User: My target is a putative CheY-like chemotaxis protein, a response regulator receiver from Magnetofaba australis, and my binder is a nanobody.

Target: MNMSAQTLAEFRALWVDDDDVTLELMAALLNRLEVGHVATVNQAAKAVDLLIRAAPPYDVAFCDIYMPDMDGMELIQELGKHRYTGALIFVTSAKPEMFDLLHAFADAYDLNLRAVLNKPVSIDRLREILHTLAEWSSQ

Starting design: EVQLQASGGGLVQAGGSLRLSCAASRSISDFYANGWYRQAPGKQRELVASITSTDITYYPDSVKGRFAISRDNAENTVYLQMNSLKPEDTAVYYCNTITRPLEEFWGQGTQVTVSS

Modelled complex:
């Protein structure tokens, strides 16, 4: 049975960043947008475990690519090993020239990388992305 | 630190071919990925080819079928074979690499000019 479009109140989001201040800010923004389940994690390895084991699964993960325990490229490789199919969004200070290469790398590992966003992420941009993801989930 | 040197640019007639080289100062076998980009005057830099450490390649539609990226781990060099060149391929071409640990490095550009 195909699911209808989700509301944000049913949406499950994970934010991954080694900076706890960033995690608090982004969780507050997601809560202001009334996302129903918001989790944060400050280590990439723990993020992989959460994403693979979650029941129900996360609808989206927002991940920084510059993390000390496991960088975003290693994260792509680890999630690829587990055949992870959830939506991923990278959030980075990297220059836009790198974005196409990040998309190509994720595609090589059969991951669903939906966007690469520059820091800082505005609440309006976050709202747009979440609504787009919620509408596409009915497909 | 990785030094990248791009070479092989030049003037070529439409329909012709060129092969660009990107020599790296250290082993390329454990890089995450290597890319070739181009930038025409007044345009943003765009990716035209990439290759992963497991030899999976990517090309945008504008060059697919005409360009081929490859690498030679023994020579620490990444190549871009450009065939069926068009005047709109005229640009400065740059190579880059994404290393382990995660860092990006860029080469100097090499000019490709395709005359009509």
């Amino acid at each position: 049975m195909n699911m209808s479009a989700q509301t944000l109140a049913e949406f499950r989001a994970l934010w991954v960043d080694d900076d706890d201040v960033t995690l608090e800010l982004m969780a507050a923004l997601l809560n202001r947008l009334e996302v129903g389940h918001v989790a944060t994690v400050n280590q990439a390895a723990k993020a992989v475990d959460l994403l693979i084991r979650a029941a129900p699964p996360y609808d989206v993960a927002f991940c920084d690519i510059y993390m000390p325990d496991m960088d975003g490229m290693e994260l792509i490789q680890e999630l690829g090993k587990h055949r992870y199919t959830g939506a991923l969004i990278f959030v980075t200070s990297a220059k836009p020239e790198m974005f196409d290469l990040l998309h190509a790398f994720a595609d090589a590992y059969d991951l669903n990388l939906r966007a690469v966003l520059n820091k800082p992420v505005s609440i309006d941009r976050l709202r747009e992305i979440l609504h787009t993801l919620a509408e596409w989930s009915s497909q | 630190e990785v030094q990248l040197q791009a070479s092989g640019g030049g003037l070529v007639q439409a329909g012709g071919s060129l092969r660009l080289s990107c020599a790296a100062s250290r082993s390329i076998s454990d890089f995450y990925a290597n890319g070739w980009y181009r930038q025409a005057p007044g345009k943003q830099r765009e990716l035209v080819a990439s290759i992963t450490s497991t030899d999976i390649t990517y090309y945008p539609d504008s060059v697919k079928g005409r360009f081929a990226i490859s690498r030679d781990n023994a020579e620490n060099t990444v190549y871009l074979q450009m065939n069926s060149l068009k005047p709109e391929d005229t640009a400065v071409y740059y190579c880059n690499t994404i290393t382990r640990p995660l860092e990006e490095f860029w080469g100097q550009g090499t000019q490709v000019t395709v005359s009509s």

How does the design sit?

Reply: It lies across a mostly helical face of the target. In CDR1, Tyr32 hydrogen-bonds to target Asp71 and rests against it and Met73, Glu74, Gln77 and Phe105. CDR2 covers target Ala104, Phe105 and Ala108. In CDR3, Ile98 and Leu102 meet a hydrophobic patch around target Met73 and Met98, while framework residues reach target Glu97 and Asp100.

Numbering is sequential along each chain, with no antibody scheme. All structures and binding outcomes here are computed, not measured.

User: Real talk, is leucine in place of the binder's Tyr32 bad news for binding?

Reply: Yes, predicted binding suffers badly. Tyrosine spans the target surface from Asp71 to Phe105, whereas the leucine candidate has no reliable pose. Leucine is hydrophobic, but probably cannot replace the broad ring and its hydrogen bond to Asp71.

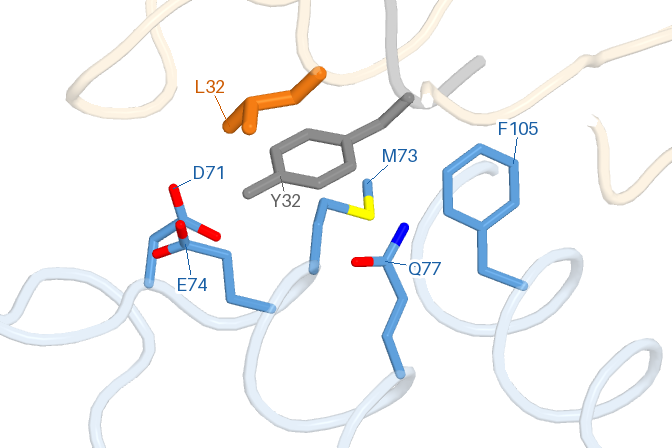
Leucine in place of Tyr32 near target Asp71, Met73, Glu74, Gln77 and Phe105, with the old side chain gray, the new one orange and target residues blue. Throughout, dashed lines are the polar contacts of just the one model drawn; the text counts only contacts that most of the models share.

User: Tell me if asparagine in place of the binder's Tyr32 compromises binding.

Reply: Yes, predicted binding is severely compromised, and no convincing complex emerges. Asparagine can donate hydrogen bonds, but it is likely too short and polar to cover target Met73 and Phe105 as tyrosine does.

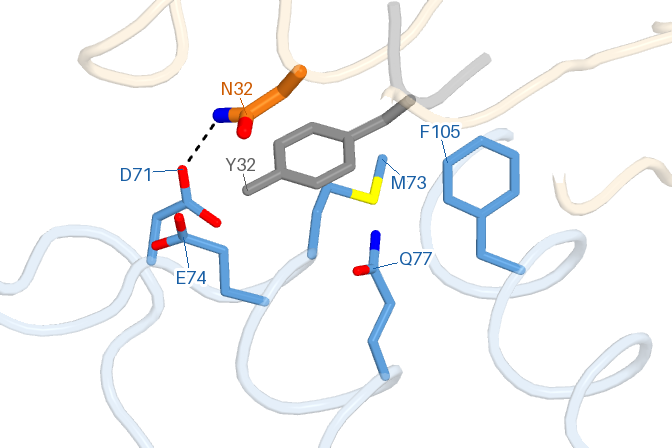
Asparagine in place of Tyr32, with target Asp71, Met73, Glu74, Gln77 and Phe105.

User: Does threonine in place of the binder's Asn34 do anything to binding at all?

Reply: Not really, it is predicted to be neutral. This CDR1 asparagine only grazes target Leu101, and threonine makes no consistent contact, so there seems little to lose. A hydrogen bond appears between binder Thr54 and target Tyr109 without a clear benefit. The starting design stays.

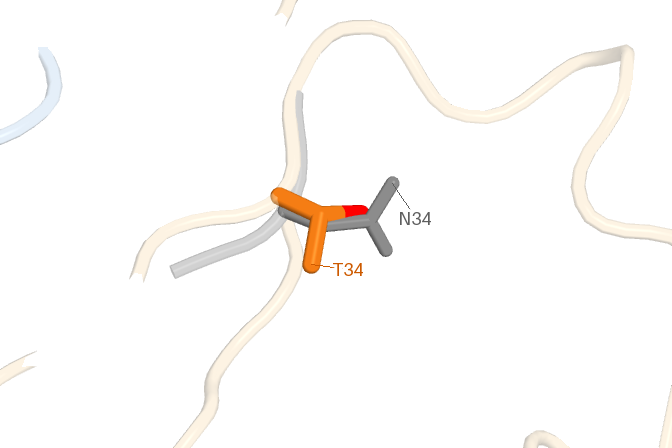
Threonine in place of Asn34, with no target residue close enough to draw.

User: Does the candidate with alanine in place of the binder's Leu102 retain, exceed or fall short of the starting design's binding?

Reply: It exceeds it in the predictions. The CDR3 leucine touches target Ile65, Tyr66, Asp71, Met73 and Met98. Alanine keeps the packing on Tyr66 and Met73, plus the backbone hydrogen bond to Asp71. Elsewhere, binder Tyr32 gains a hydrogen bond to the backbone of target Glu74, and binder Trp106 reaches target Met98, though binder Thr52 slips off target Phe105.

A smaller side chain may let the surrounding residues settle more favorably. This becomes the best design so far, and Ala102 carries forward.

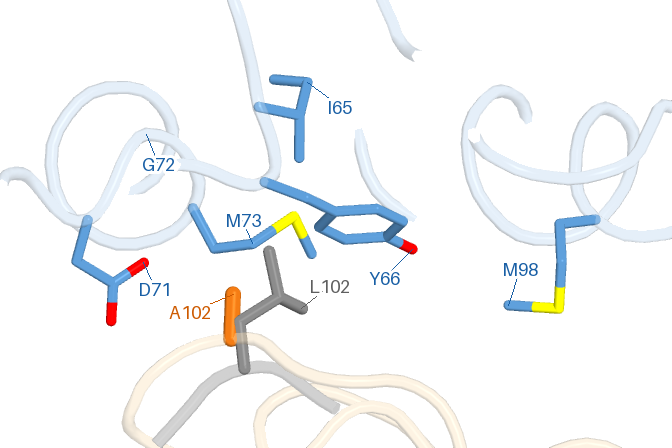
Alanine in place of Leu102, with target Ile65, Tyr66, Asp71, Gly72, Met73 and Met98.

User: Is isoleucine in place of the binder's Ala33 bad news for binding?

Reply: Yes, modelled binding drops sharply. This CDR1 alanine sits against target Leu101, and with isoleucine the binder has no dependable placement. The chemistry suits a leucine neighbor, so the likely problem is too little room for a branched side chain.

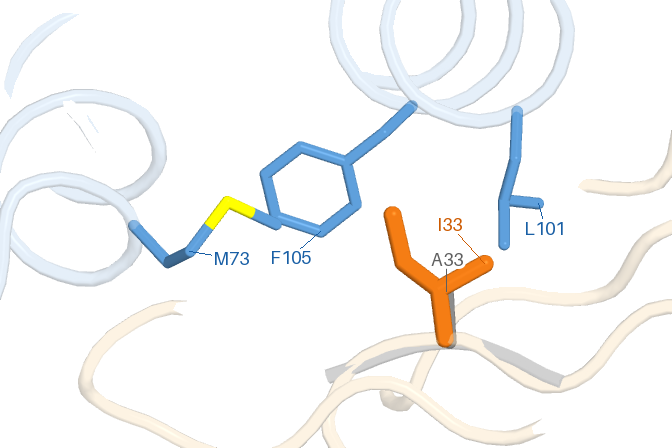
Isoleucine in place of Ala33, laid onto the earlier design's pose, with target Met73, Leu101 and Phe105.

User: Tell me whether leucine in place of the binder's Ile98 compromises binding.

Reply: No, predicted binding is intact and about level. Both side chains touch target Met73 and Met98, but leucine trades target Leu101 for Tyr66. Binder Glu104 also picks up target Lys95. The patch appears to accept either hydrophobic shape, and with no clear gain, Ile98 stays.

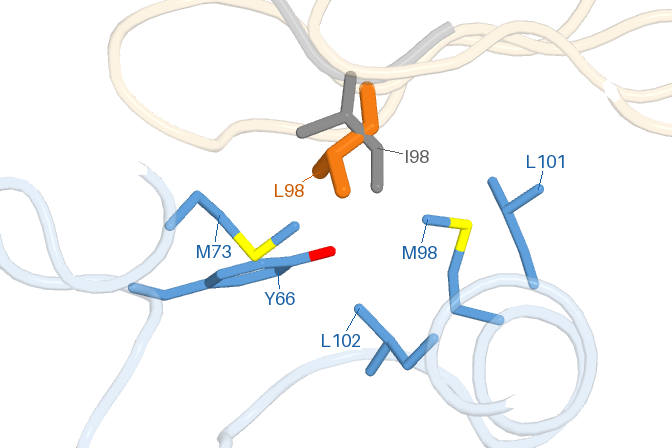
Leucine in place of Ile98, with target Tyr66, Met73, Met98, Leu101 and Leu102.

User: Does isoleucine in place of the binder's Asn34 change binding at all?

Reply: Not appreciably, according to the prediction. Like asparagine, it just brushes target Leu101. Together with the threonine result, this suggests the position is too loosely engaged for polarity to matter much. Asn34 is kept.

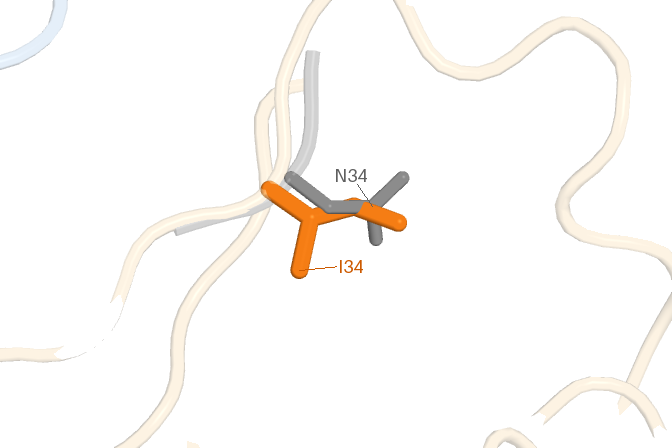
Isoleucine in place of Asn34, with no target residue near enough to show.

User: With arginine in place of the binder's Pro101, does the candidate retain, exceed or fall short of the binding of the best design so far?

Reply: It is predicted to fall far short. This CDR3 proline makes only glancing contact with target Asp71. Arginine could in principle pair with that acid, yet the candidate finds no credible pose. So light a contact doesn't explain the loss; proline's rigid ring may be shaping the loop.

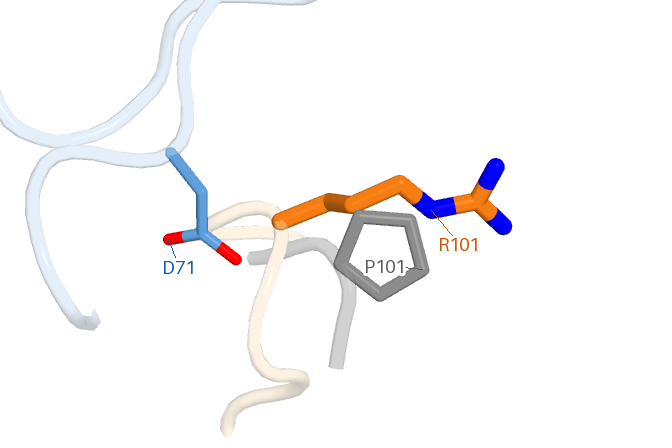
Arginine in place of Pro101, laid onto the earlier design's pose, with target Asp71.

User: Real talk, is isoleucine in place of the binder's Tyr32 bad news?

Reply: Yes, expected binding suffers heavily, and the pose becomes uncertain. Tyr32 now hydrogen-bonds to both target Asp71 and the Glu74 backbone. Isoleucine, like leucine, has neither a hydroxyl nor a flat ring, so hydrophobic bulk alone seems insufficient.

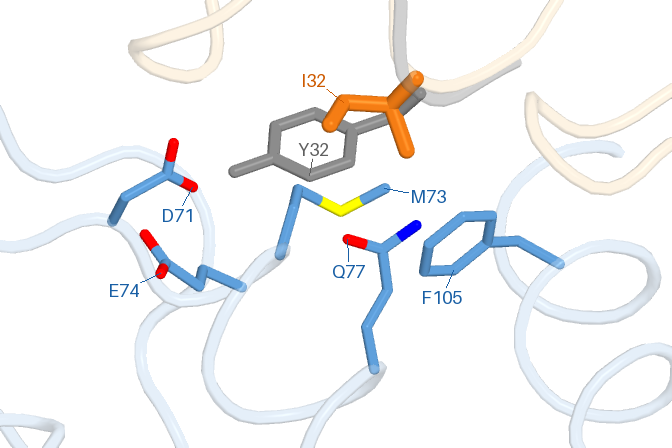
Isoleucine in place of Tyr32, laid onto the earlier design's pose, with target Asp71, Met73, Glu74, Gln77 and Phe105.

User: Tell me if tyrosine in place of the binder's Thr52 compromises binding.

Reply: Yes, predicted binding is greatly weakened. This CDR2 threonine skims target Phe105, Ala108 and Tyr109, while the tyrosine candidate cannot be placed with confidence. A large ring may crowd that helix, so light contact need not mean spare room.

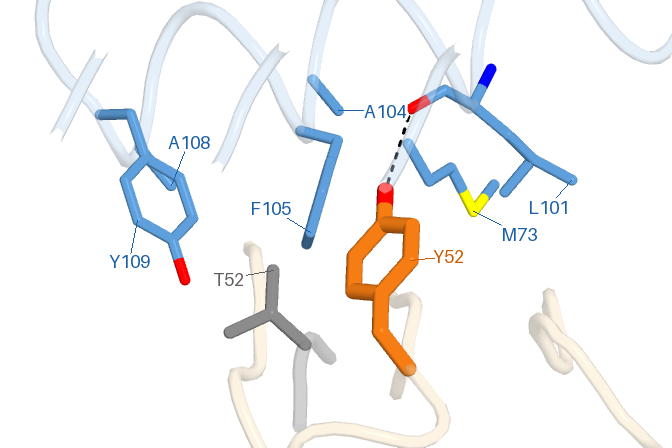
Tyrosine in place of Thr52, with target Met73, Leu101, Ala104, Phe105, Ala108 and Tyr109.

User: Does phenylalanine in place of the binder's Ser50 do anything to binding?

Reply: Yes, it weakens predicted binding. The CDR2 serine hardly reaches target Leu101 and Ala104, whereas phenylalanine lies against Ala104, Phe105 and Ala108. Binder Thr52 and Ile56 also gain contact with target Phe105 and Tyr109, respectively.

However, binder Tyr37 loses its hydrogen bond to the backbone of target Glu97, binder Leu47 leaves target Asp100, and binder Ala102 leaves target Tyr66. The ring may tilt the nanobody, improving one edge at the expense of others. Ser50 stays.

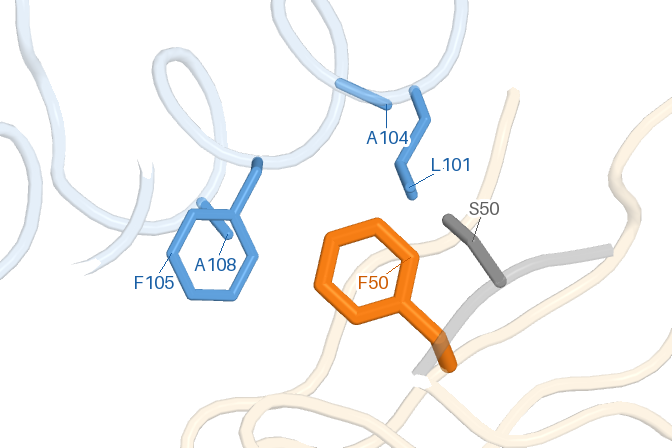
Phenylalanine in place of Ser50, with target Leu101, Ala104, Phe105 and Ala108.

User: Determine whether lysine in place of the binder's Tyr32 retains, exceeds or falls short of the binding of the best design so far.

Reply: It falls far short in the modelling, with no trustworthy pose. A positive charge looks suited to target Asp71 and Glu74, but a flexible chain probably cannot reproduce tyrosine's combination of hydrogen bonding and ring packing against Met73 and Phe105.

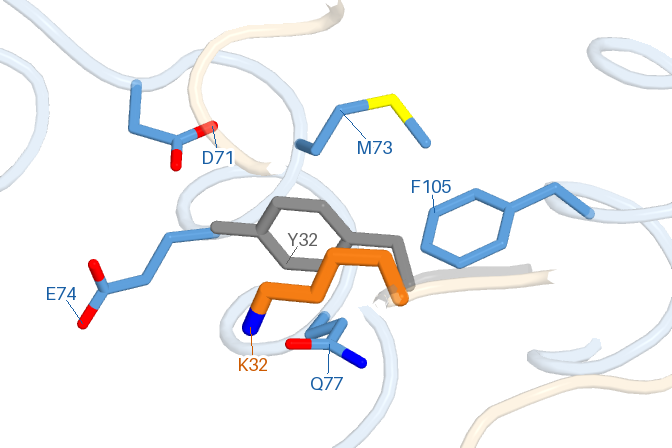
Lysine in place of Tyr32, laid onto the earlier design's pose, with target Asp71, Met73, Glu74, Gln77 and Phe105.

User: Is alanine in place of the binder's Pro101 bad news for binding?

Reply: Yes, predicted binding plunges, and the binder's placement is unresolved. Small, neutral alanine fares as poorly as arginine, so size and charge are unlikely explanations. Proline scarcely meets target Asp71, but it may hold the loop so that the backbone of binder Ala102 can hydrogen-bond to that residue.

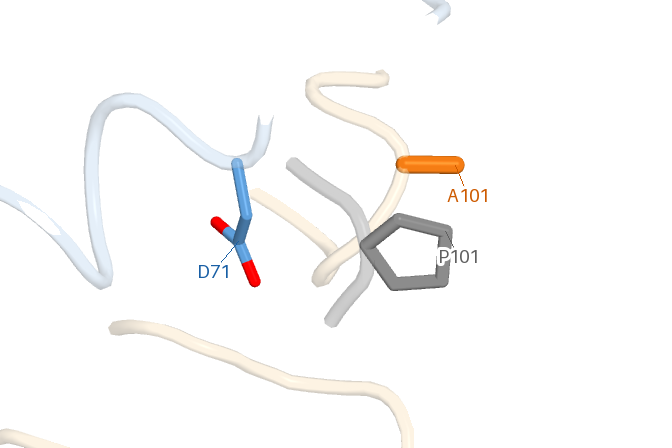
Alanine in place of Pro101, with target Asp71.

User: Tell me whether isoleucine in place of the binder's Tyr58 compromises binding.

Reply: Yes, computed binding is badly compromised. This CDR2 tyrosine lies on target Ala104, and isoleucine yields no well-defined complex. That contact alone hardly explains so large a drop, though a flat ring may cover the small alanine better than a short, branched chain.

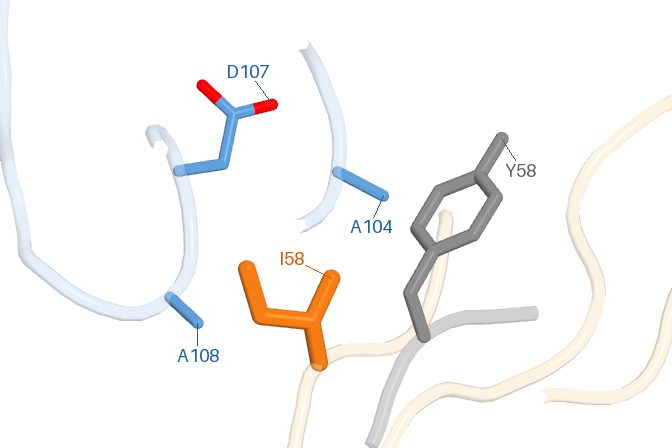
Isoleucine in place of Tyr58, with target Ala104, Asp107 and Ala108.

User: Does glutamate in place of the binder's Thr54 do anything to binding at all?

Reply: Yes, it greatly strengthens predicted binding. In the best design so far, this CDR2 threonine hydrogen-bonds to target Tyr109, while glutamate packs against that tyrosine instead. Binder Thr52 regains target Phe105, and binder Ala102 shifts its packing from target Met73 to Asp71.

The longer side chain may seat CDR2 better, but these modest changes don't fully account for the gain, and Glu54 shows no salt bridge. The mutation is kept.

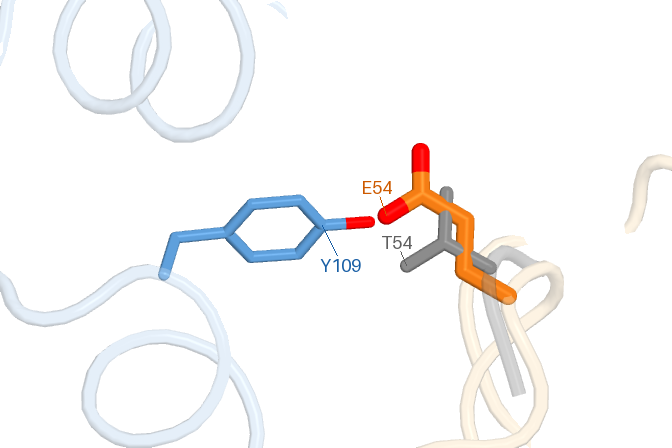
Glutamate in place of Thr54, with target Tyr109.

User: Which design comes out best overall?

Reply: The one with alanine in place of Leu102 and glutamate in place of Thr54. Its predicted binding is far better than the starting design's, and its interface is modelled with confidence. That model also shows a salt bridge between binder Arg100 and target Glu74, and binder Arg45 against target Glu97.

Final design: EVQLQASGGGLVQAGGSLRLSCAASRSISDFYANGWYRQAPGKQRELVASITSEDITYYPDSVKGRFAISRDNAENTVYLQMNSLKPEDTAVYYCNTITRPAEEFWGQGTQVTVSS

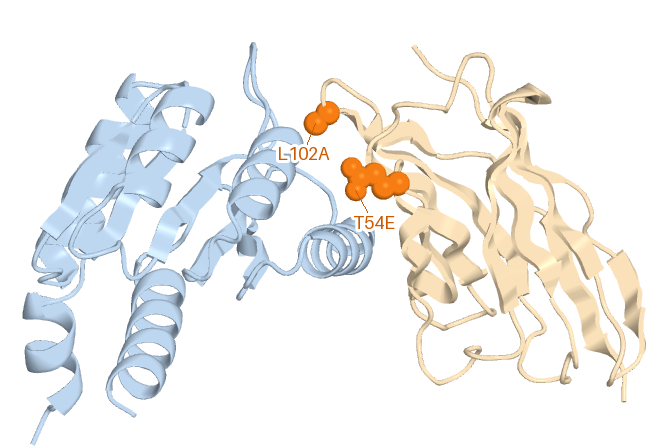
The whole final complex, with the target pale blue, the binder pale orange and the side chains that differ from the start as orange spheres.

User: So what does this target want from a binder?

Reply: The predictions favor tyrosine at binder position 32, hydrogen-bonding to target Asp71 and Glu74 while covering Met73 and Phe105. Aliphatic, amide and basic replacements all fare far worse. In CDR3, they favor isoleucine or leucine at 98 against the target's methionines, proline at 101, and alanine over leucine at 102, with its backbone bonded to target Asp71.

Along the target helix from Leu101 to Tyr109, they favor small side chains at binder positions 33, 50 and 52, tyrosine at 58 and glutamate at 54. Binder position 34 tolerates both substitutions tried. Framework Tyr37, Leu47 and Trp106 also touch the target, though no mutation tests them.

The predictions argue against adding bulk at the small positions, and against assuming that a lightly contacting residue such as binder Pro101 is free to change.